Client: Which surface of the target does the binder cover?

Consultant: A mostly helical face, with a few loop residues, near the start of a tetratricopeptide repeat domain protein from Bacteroidota. The structures and binding effects here may be plausible, but all are computed and none is measured.

Client: The target sequence is MRELQQRVEAFPEDPFWPHALGLELMSQERWEEAEAAFREALRRDPRHHPTHYQLGILYEKLGREAEAIAILREGMHLAEDARDLALLRDFRSKLVLYLGLDES

The starting binder is this nanobody: QVQLVESGGGLVQPRGSLRLSCAASGFTESLIGMSWYRQAPGKEREMVSTILISDGPTNYSDSVKGRFTISRDNAKNTVYLHMNSLKPEDTAVYYCNAYTPRGDPWGQGTQVTVSS

Predicted structure:
């Protein structure tokens, strides 16, 4: 078992470790397993915005446009709630550039 | 493969500050993240802080939250641990560890000693 998987199990309420596992699985092009790890991170904390962003990238790469739009819009709302303008710009730019959507 | 070199350890007074560096070299494009661990004499190695290199999230153990900050300089492939409000119980050898698809290499360690 890899170090990251052990940490996922050792800290069952922390979204950080499933998110980290998702990143490693993406780097290995293991797309379904990466999605599952990222979804576990969001189950632990639905407001874990780095996971929203990475799922947006994953869904775009897989051509799953509706899912990419939904998760990126959710990330934008989290950035607005936190009043984090840099984060809002990151989510908005991703949504506008790749998917051609205006979230006004 | 990735090679890691720590530096910045030393002797410091209580409530002092210190910055550790972990320089990564080799195939750093495969880096997922980097951690600082520490091991005090007679104790097990424990995770102190982690940064995910590709997208930036950070994590801290409860014992160092609010006192330590992990950061990175992508231009230098270097991760830092900024240690403030140091206590004698922070005395340990500090190791960096990297997460990669091919393995999780360790640095050699750097000694941090907080005097009383």
């Amino acid at each position: 078992m890899r170090e990251l998987q052990q940490r996922v199990e050792a800290f069952p309420e922390d979204p950080f470790w499933p998110h980290a596992l998702g990143l490693e699985l993406m780097s290995q092009e293991r797309w379904e397993e990466a999605e599952a790890a990222f979804r576990e991170a969001l189950r632990r904390d639905p407001r874990h915005h780095p996971t929203h962003y990475q799922l947006g990238i994953l869904y775009e790469k897989l051509g799953r446009e509706a899912e990419a739009i939904a998760i990126l819009r959710e990330g934008m709302h989290l950035a607005e709630d936190a009043r984090d303008l840099a984060l809002l710009r990151d989510f908005r730019s991703k949504l506008v550039l790749y998917l051609g959507l205006d979230e006004s | 493969q990735v090679q890691l070199v720590e530096s910045g350890g030393g002797l410091v007074q209580p409530r002092g500050s210190l910055r550790l560096s972990c320089a990564a070299s080799g195939f750093t494009e495969s880096l997922i993240g980097m951690s600082w661990y520490r091991q005090a004499p007679g104790k097990e190695r424990e995770m102190v802080s982690t940064i995910l290199i590709s997208d930036g999230p950070t994590n801290y153990s409860d014992s160092v939250k609010g006192r330590f900050t992990i950061s990175r300089d992508n231009a230098k492939n270097t991760v830092y641990l900024h240690m403030n409000s140091l206590k004698p119980e922070d005395t340990a050898v500090y190791y960096c560890n990297a997460y990669t698809p091919r393995g999780d290499p360790w640095g050699q360690g750097t000694q941090v000693t907080v005097s009383s």

Consultant: Numbering runs sequentially along each chain, without an antibody scheme. Each variant is compared with the reference, the leading design at that point, beginning with yours.

Client: What happens with lysine in place of Pro101, in the binder's CDR3?

Consultant: The calculation strongly disfavors it. Proline only grazes the target's Glu24, Ser27 and Gln28, yet with lysine the binder cannot be placed reliably. Proline restricts the backbone, so its role may be to shape the loop.

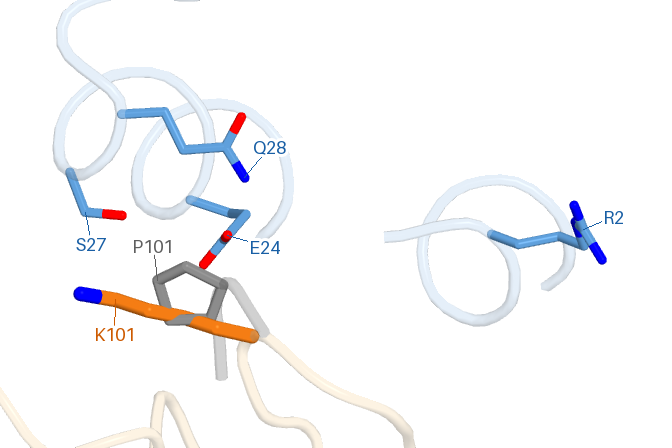
Lysine in place of Pro101 near target Arg2, Glu24, Ser27 and Gln28, with the old side chain gray, the new one orange and target residues blue. The close-ups each come from a single predicted structure, whose polar contacts are dashed; the text follows the consensus of the predictions, so the two can differ.

Client: And valine in place of Leu52, in CDR2?

Consultant: This too is strongly disfavored. Leucine lies against the target's Phe16, Ala20 and Leu23, while the valine variant has no trustworthy binding mode. Valine is also hydrophobic, but probably too short to span that patch.

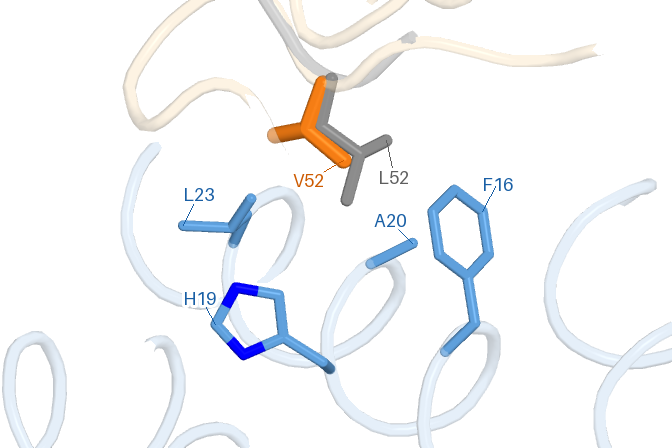
Valine in place of Leu52, laid onto the reference's pose, with target Phe16, His19, Ala20 and Leu23.

Client: What about leucine in place of Pro57, also in CDR2?

Consultant: That swap is favored by the calculation and becomes the reference. Leucine keeps proline's contacts with the target's Phe16 and Pro50 and reaches His19 too, plausibly covering the patch more fully. Elsewhere, binder Tyr99 gains contact with target Trp17, and binder Asp104 nears the like-charged Glu3. The binder's Tyr37 stops resting against Arg7, and its Asp55 loses a hydrogen bond to Gln54.

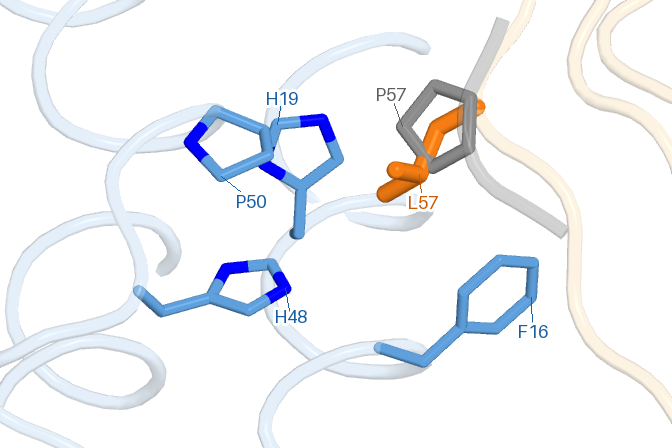
Leucine in place of Pro57, with target Phe16, His19, His48 and Pro50.

Client: With Leu57 present, how does lysine in place of Pro101 fare?

Consultant: It is disfavored. Proline brushes the target's Met1, Glu24 and Gln28, whereas lysine only skims Glu24. The opposite charges form no salt bridge that might repay the loss of the ring.

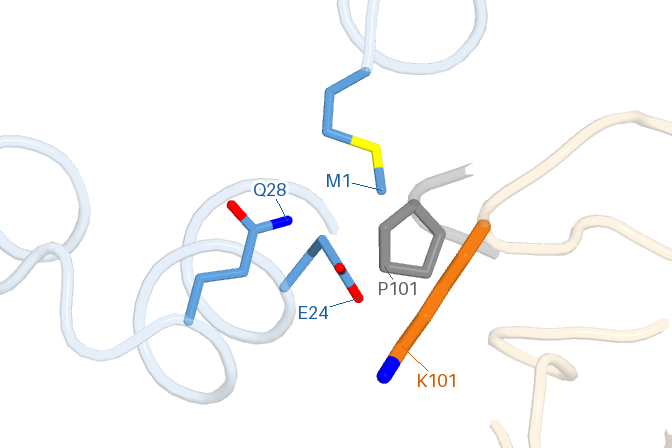
Lysine in place of Pro101, with target Met1, Glu24 and Gln28.

Client: Next, isoleucine in place of Met34, in CDR1?

Consultant: The calculation favors it, so Ile34 joins Leu57 in the reference. Neither side chain makes lasting contact with the target, and the contacts leave the gain unexplained.

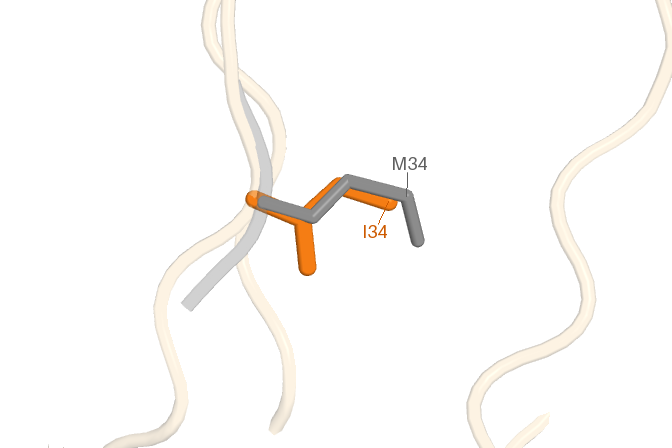
Isoleucine in place of Met34, with no target residue close enough to be drawn.

Client: How about arginine in place of Thr50, in CDR2?

Consultant: It comes out strongly disfavored. Threonine sits against the target's Phe16 and Trp17. Arginine keeps Phe16 and forms a salt bridge with Asp14, but loses Trp17, and the binder shifts. New contacts arise with the target's Leu4, Arg7 and Leu23, while binder Ile32 leaves Glu24, Leu52 leaves Leu23, and Tyr37 loses its hydrogen bond to Arg7. The long side chain seems to win its salt bridge at the expense of the surrounding fit.

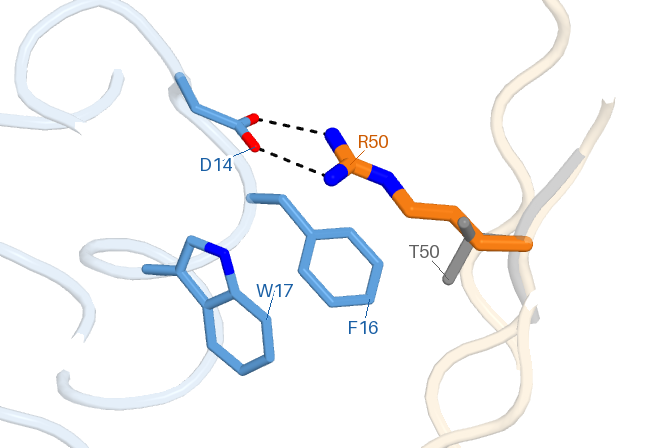
Arginine in place of Thr50, with the old binder laid onto the new pose and target Asp14, Phe16 and Trp17 drawn.

Client: What does asparagine in place of Ile32 do in CDR1?

Consultant: The swap is disfavored. Isoleucine touches the target's Leu23 and Glu24. Asparagine retains Glu24 and hydrogen-bonds to Ser27, but gives up Leu23. An exposed hydrogen bond competes with water and may be worth less than that hydrophobic contact.

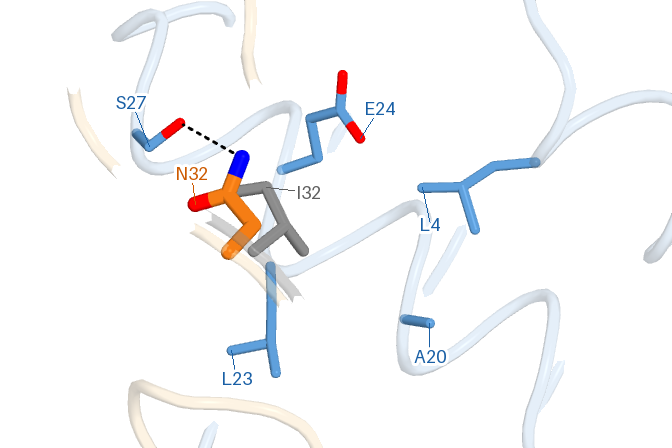
Asparagine in place of Ile32, with target Leu4, Ala20, Leu23, Glu24 and Ser27.

Client: And phenylalanine in place of Ser54, in CDR2?

Consultant: The calculation disfavors it. Serine just reaches the target's Leu23, while the ring settles against the target's Gln54 instead. That polar neighbor probably offers little reward for a large hydrophobic group.

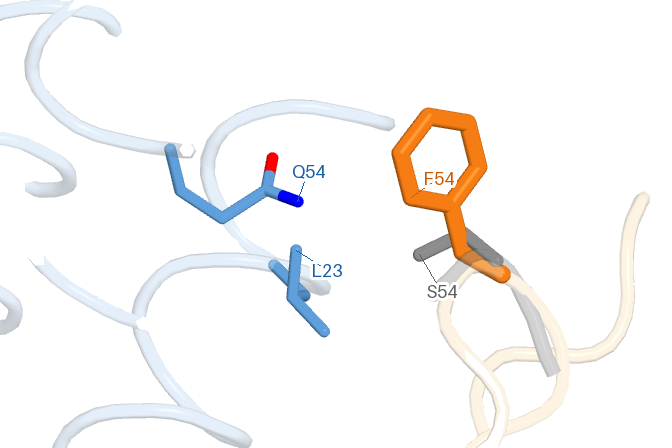
Phenylalanine in place of Ser54, with target Leu23 and Gln54.

Client: What of glutamate in place of Thr50?

Consultant: Strongly disfavored, with no dependable placement of the binder. Threonine's site against the target's Phe16 and Trp17 is likely a poor home for a longer, charged side chain that needs water around it.

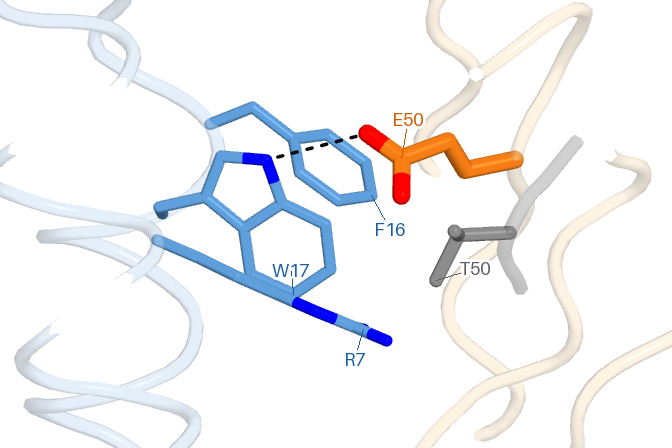
Glutamate in place of Thr50, with target Arg7, Phe16 and Trp17.

Client: Back in CDR3, what about aspartate in place of Tyr99?

Consultant: That variant is disfavored by the calculation. Tyrosine lies across the target's Glu3, Leu4 and Trp17, and aspartate holds no persistent contact. The loss of the broad aromatic surface is the likely cost.

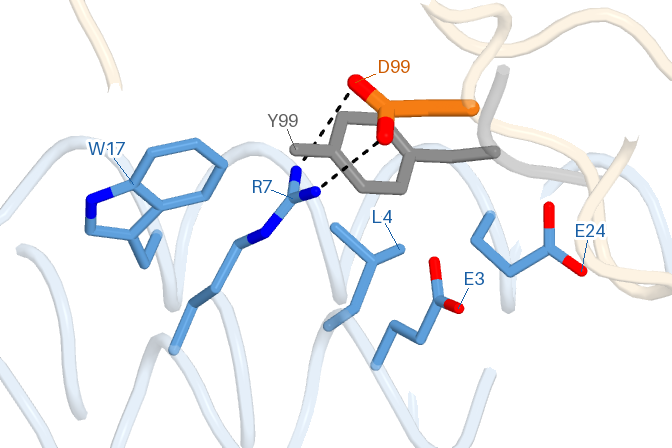
Aspartate in place of Tyr99, with target Glu3, Leu4, Arg7, Trp17 and Glu24.

Client: And serine in place of Asp104, in the same loop?

Consultant: It is disfavored. Aspartate rests against the target's Glu3 and hydrogen-bonds to its backbone, despite their like charges. Serine removes the repulsion and still hydrogen-bonds to Glu3, but the snug contact goes, and binder Tyr99 loses Leu4. Aspartate's fit apparently outweighs its charge penalty.

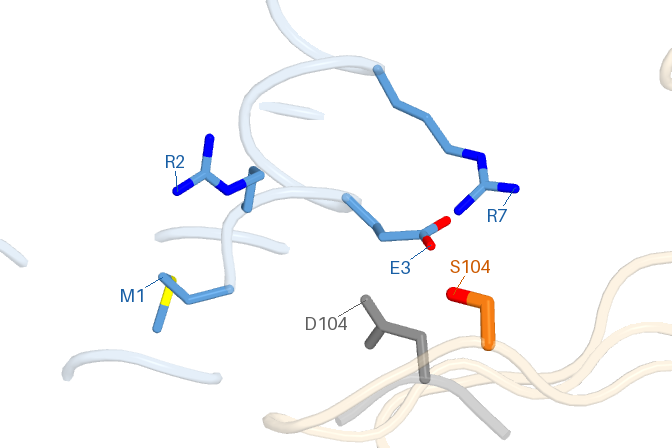
Serine in place of Asp104, with target Met1, Arg2, Glu3 and Arg7.

Client: With both Ile34 and Leu57 present, what about lysine in place of Pro101?

Consultant: Here the calculation strongly disfavors it. Proline now nestles against the target's Gln28, while lysine merely brushes Glu24 and Ser27, and binder Tyr99 loses Leu4. This again suggests that proline holds CDR3 in a useful shape.

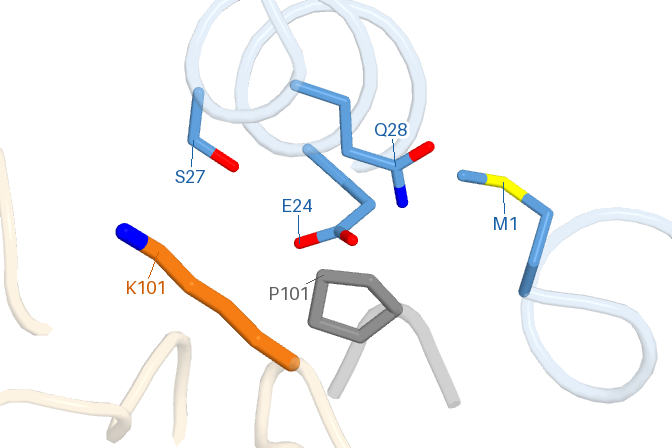
Lysine in place of Pro101, with target Met1, Glu24, Ser27 and Gln28.

Client: How does histidine in place of Tyr99 do?

Consultant: It is strongly disfavored. Tyrosine's contacts with the target's Glu3, Leu4 and Trp17 give way to a faint touch on Arg7. A smaller, more polar ring seems unable to cover that surface, though the contacts don't explain why it fares so much worse than the reference when aspartate's setback is milder.

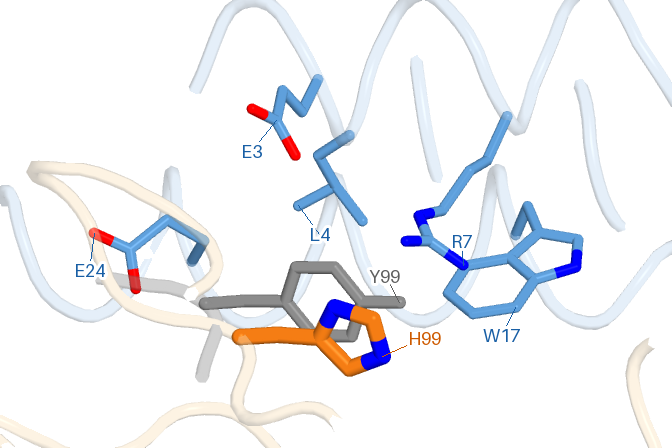
Histidine in place of Tyr99, with target Glu3, Leu4, Arg7, Trp17 and Glu24.

Client: What about threonine in place of Ser54?

Consultant: The calculation favors this swap, which joins Ile34 and Leu57 in the reference. Serine's glancing touch on the target's Leu23 becomes a close contact. Threonine's extra methyl group plausibly supplies it, without the bulk of phenylalanine, which lies against Gln54 instead.

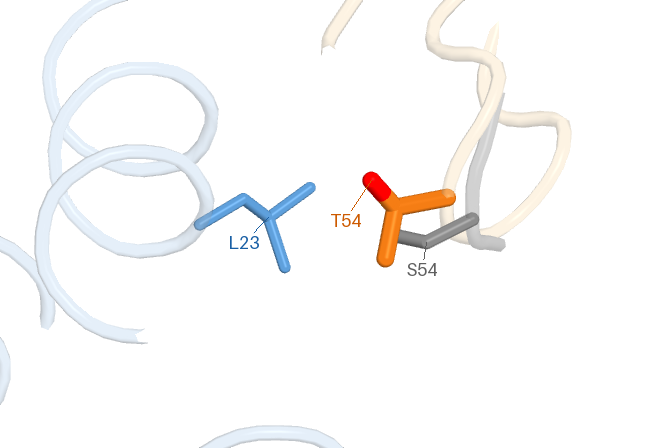
Threonine in place of Ser54, with target Leu23.

Client: And asparagine in place of Thr50?

Consultant: That is strongly disfavored, although asparagine meets the target's Phe16 and Trp17 just as threonine does. The differences lie elsewhere. Binder Tyr37 loses its hold on Arg7, hydrogen bond included, and Leu52 loses Leu23. The binder's Met47, Leu57 and Asn97 gain contacts with Phe11, His48 and Arg7 respectively, apparently too little to compensate. Threonine's compact, branched shape may be what seats this region.

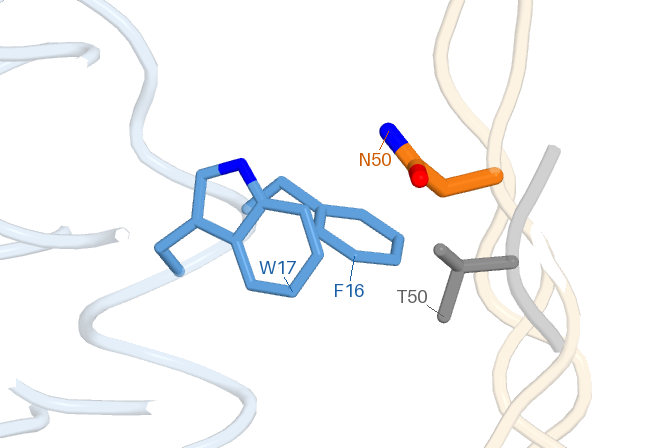
Asparagine in place of Thr50, with target Phe16 and Trp17.

Client: What happens with tryptophan in place of Asp104?

Consultant: The calculation disfavors it strongly. In this reference, aspartate hydrogen-bonds to the backbone of the target's Met1, Arg2 and Glu3, though it lies near the like-charged Glu24. Tryptophan leans on Glu3 and Arg7 but forfeits those bonds, while binder Tyr99 loses Glu3 and Pro101 loses Gln28. A carboxylate suits the exposed backbone NH groups at the start of a helix, a role the bulky ring probably cannot fill.

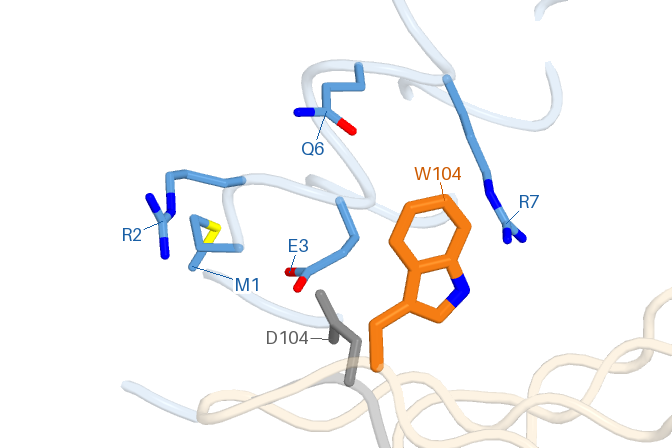
Tryptophan in place of Asp104, with target Met1, Arg2, Glu3, Gln6 and Arg7.

Client: Which design comes out best overall?

Consultant: The one carrying Ile34, Thr54 and Leu57. It is strongly favored over the starting nanobody, and its interface is predicted with confidence. Its sequence is QVQLVESGGGLVQPRGSLRLSCAASGFTESLIGISWYRQAPGKEREMVSTILITDGLTNYSDSVKGRFTISRDNAKNTVYLHMNSLKPEDTAVYYCNAYTPRGDPWGQGTQVTVSS

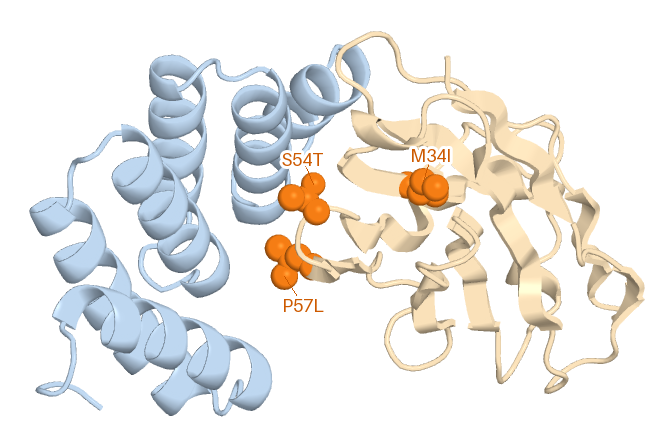
The whole final complex, with the target pale blue, the binder pale orange and the side chains that differ from the start as orange spheres.

Client: So what does this target want from a binder?

Consultant: The predictions favor close, mostly hydrophobic coverage of its Phe16, Trp17, Ala20 and Leu23. In the binder, that means leucines at 52 and 57, compact threonines at 50 and 54, and isoleucine at 32. Isoleucine is also preferred at 34, away from the target.

In CDR3 they favor Tyr99 across the target's Glu3, Leu4 and Trp17, proline at 101, and Asp104 against the backbone at the start of the chain. Binder Tyr37 and Asp55 add modelled hydrogen bonds to Arg7 and His19, though no variant tests either directly.

The predictions argue against a charge or an amide at 50, a shorter side chain at 52, a bulky ring at 54, smaller polar residues at 99, lysine at 101, and serine or tryptophan at 104. They also warn against gaining a hydrogen bond or salt bridge at the cost of existing hydrophobic contact.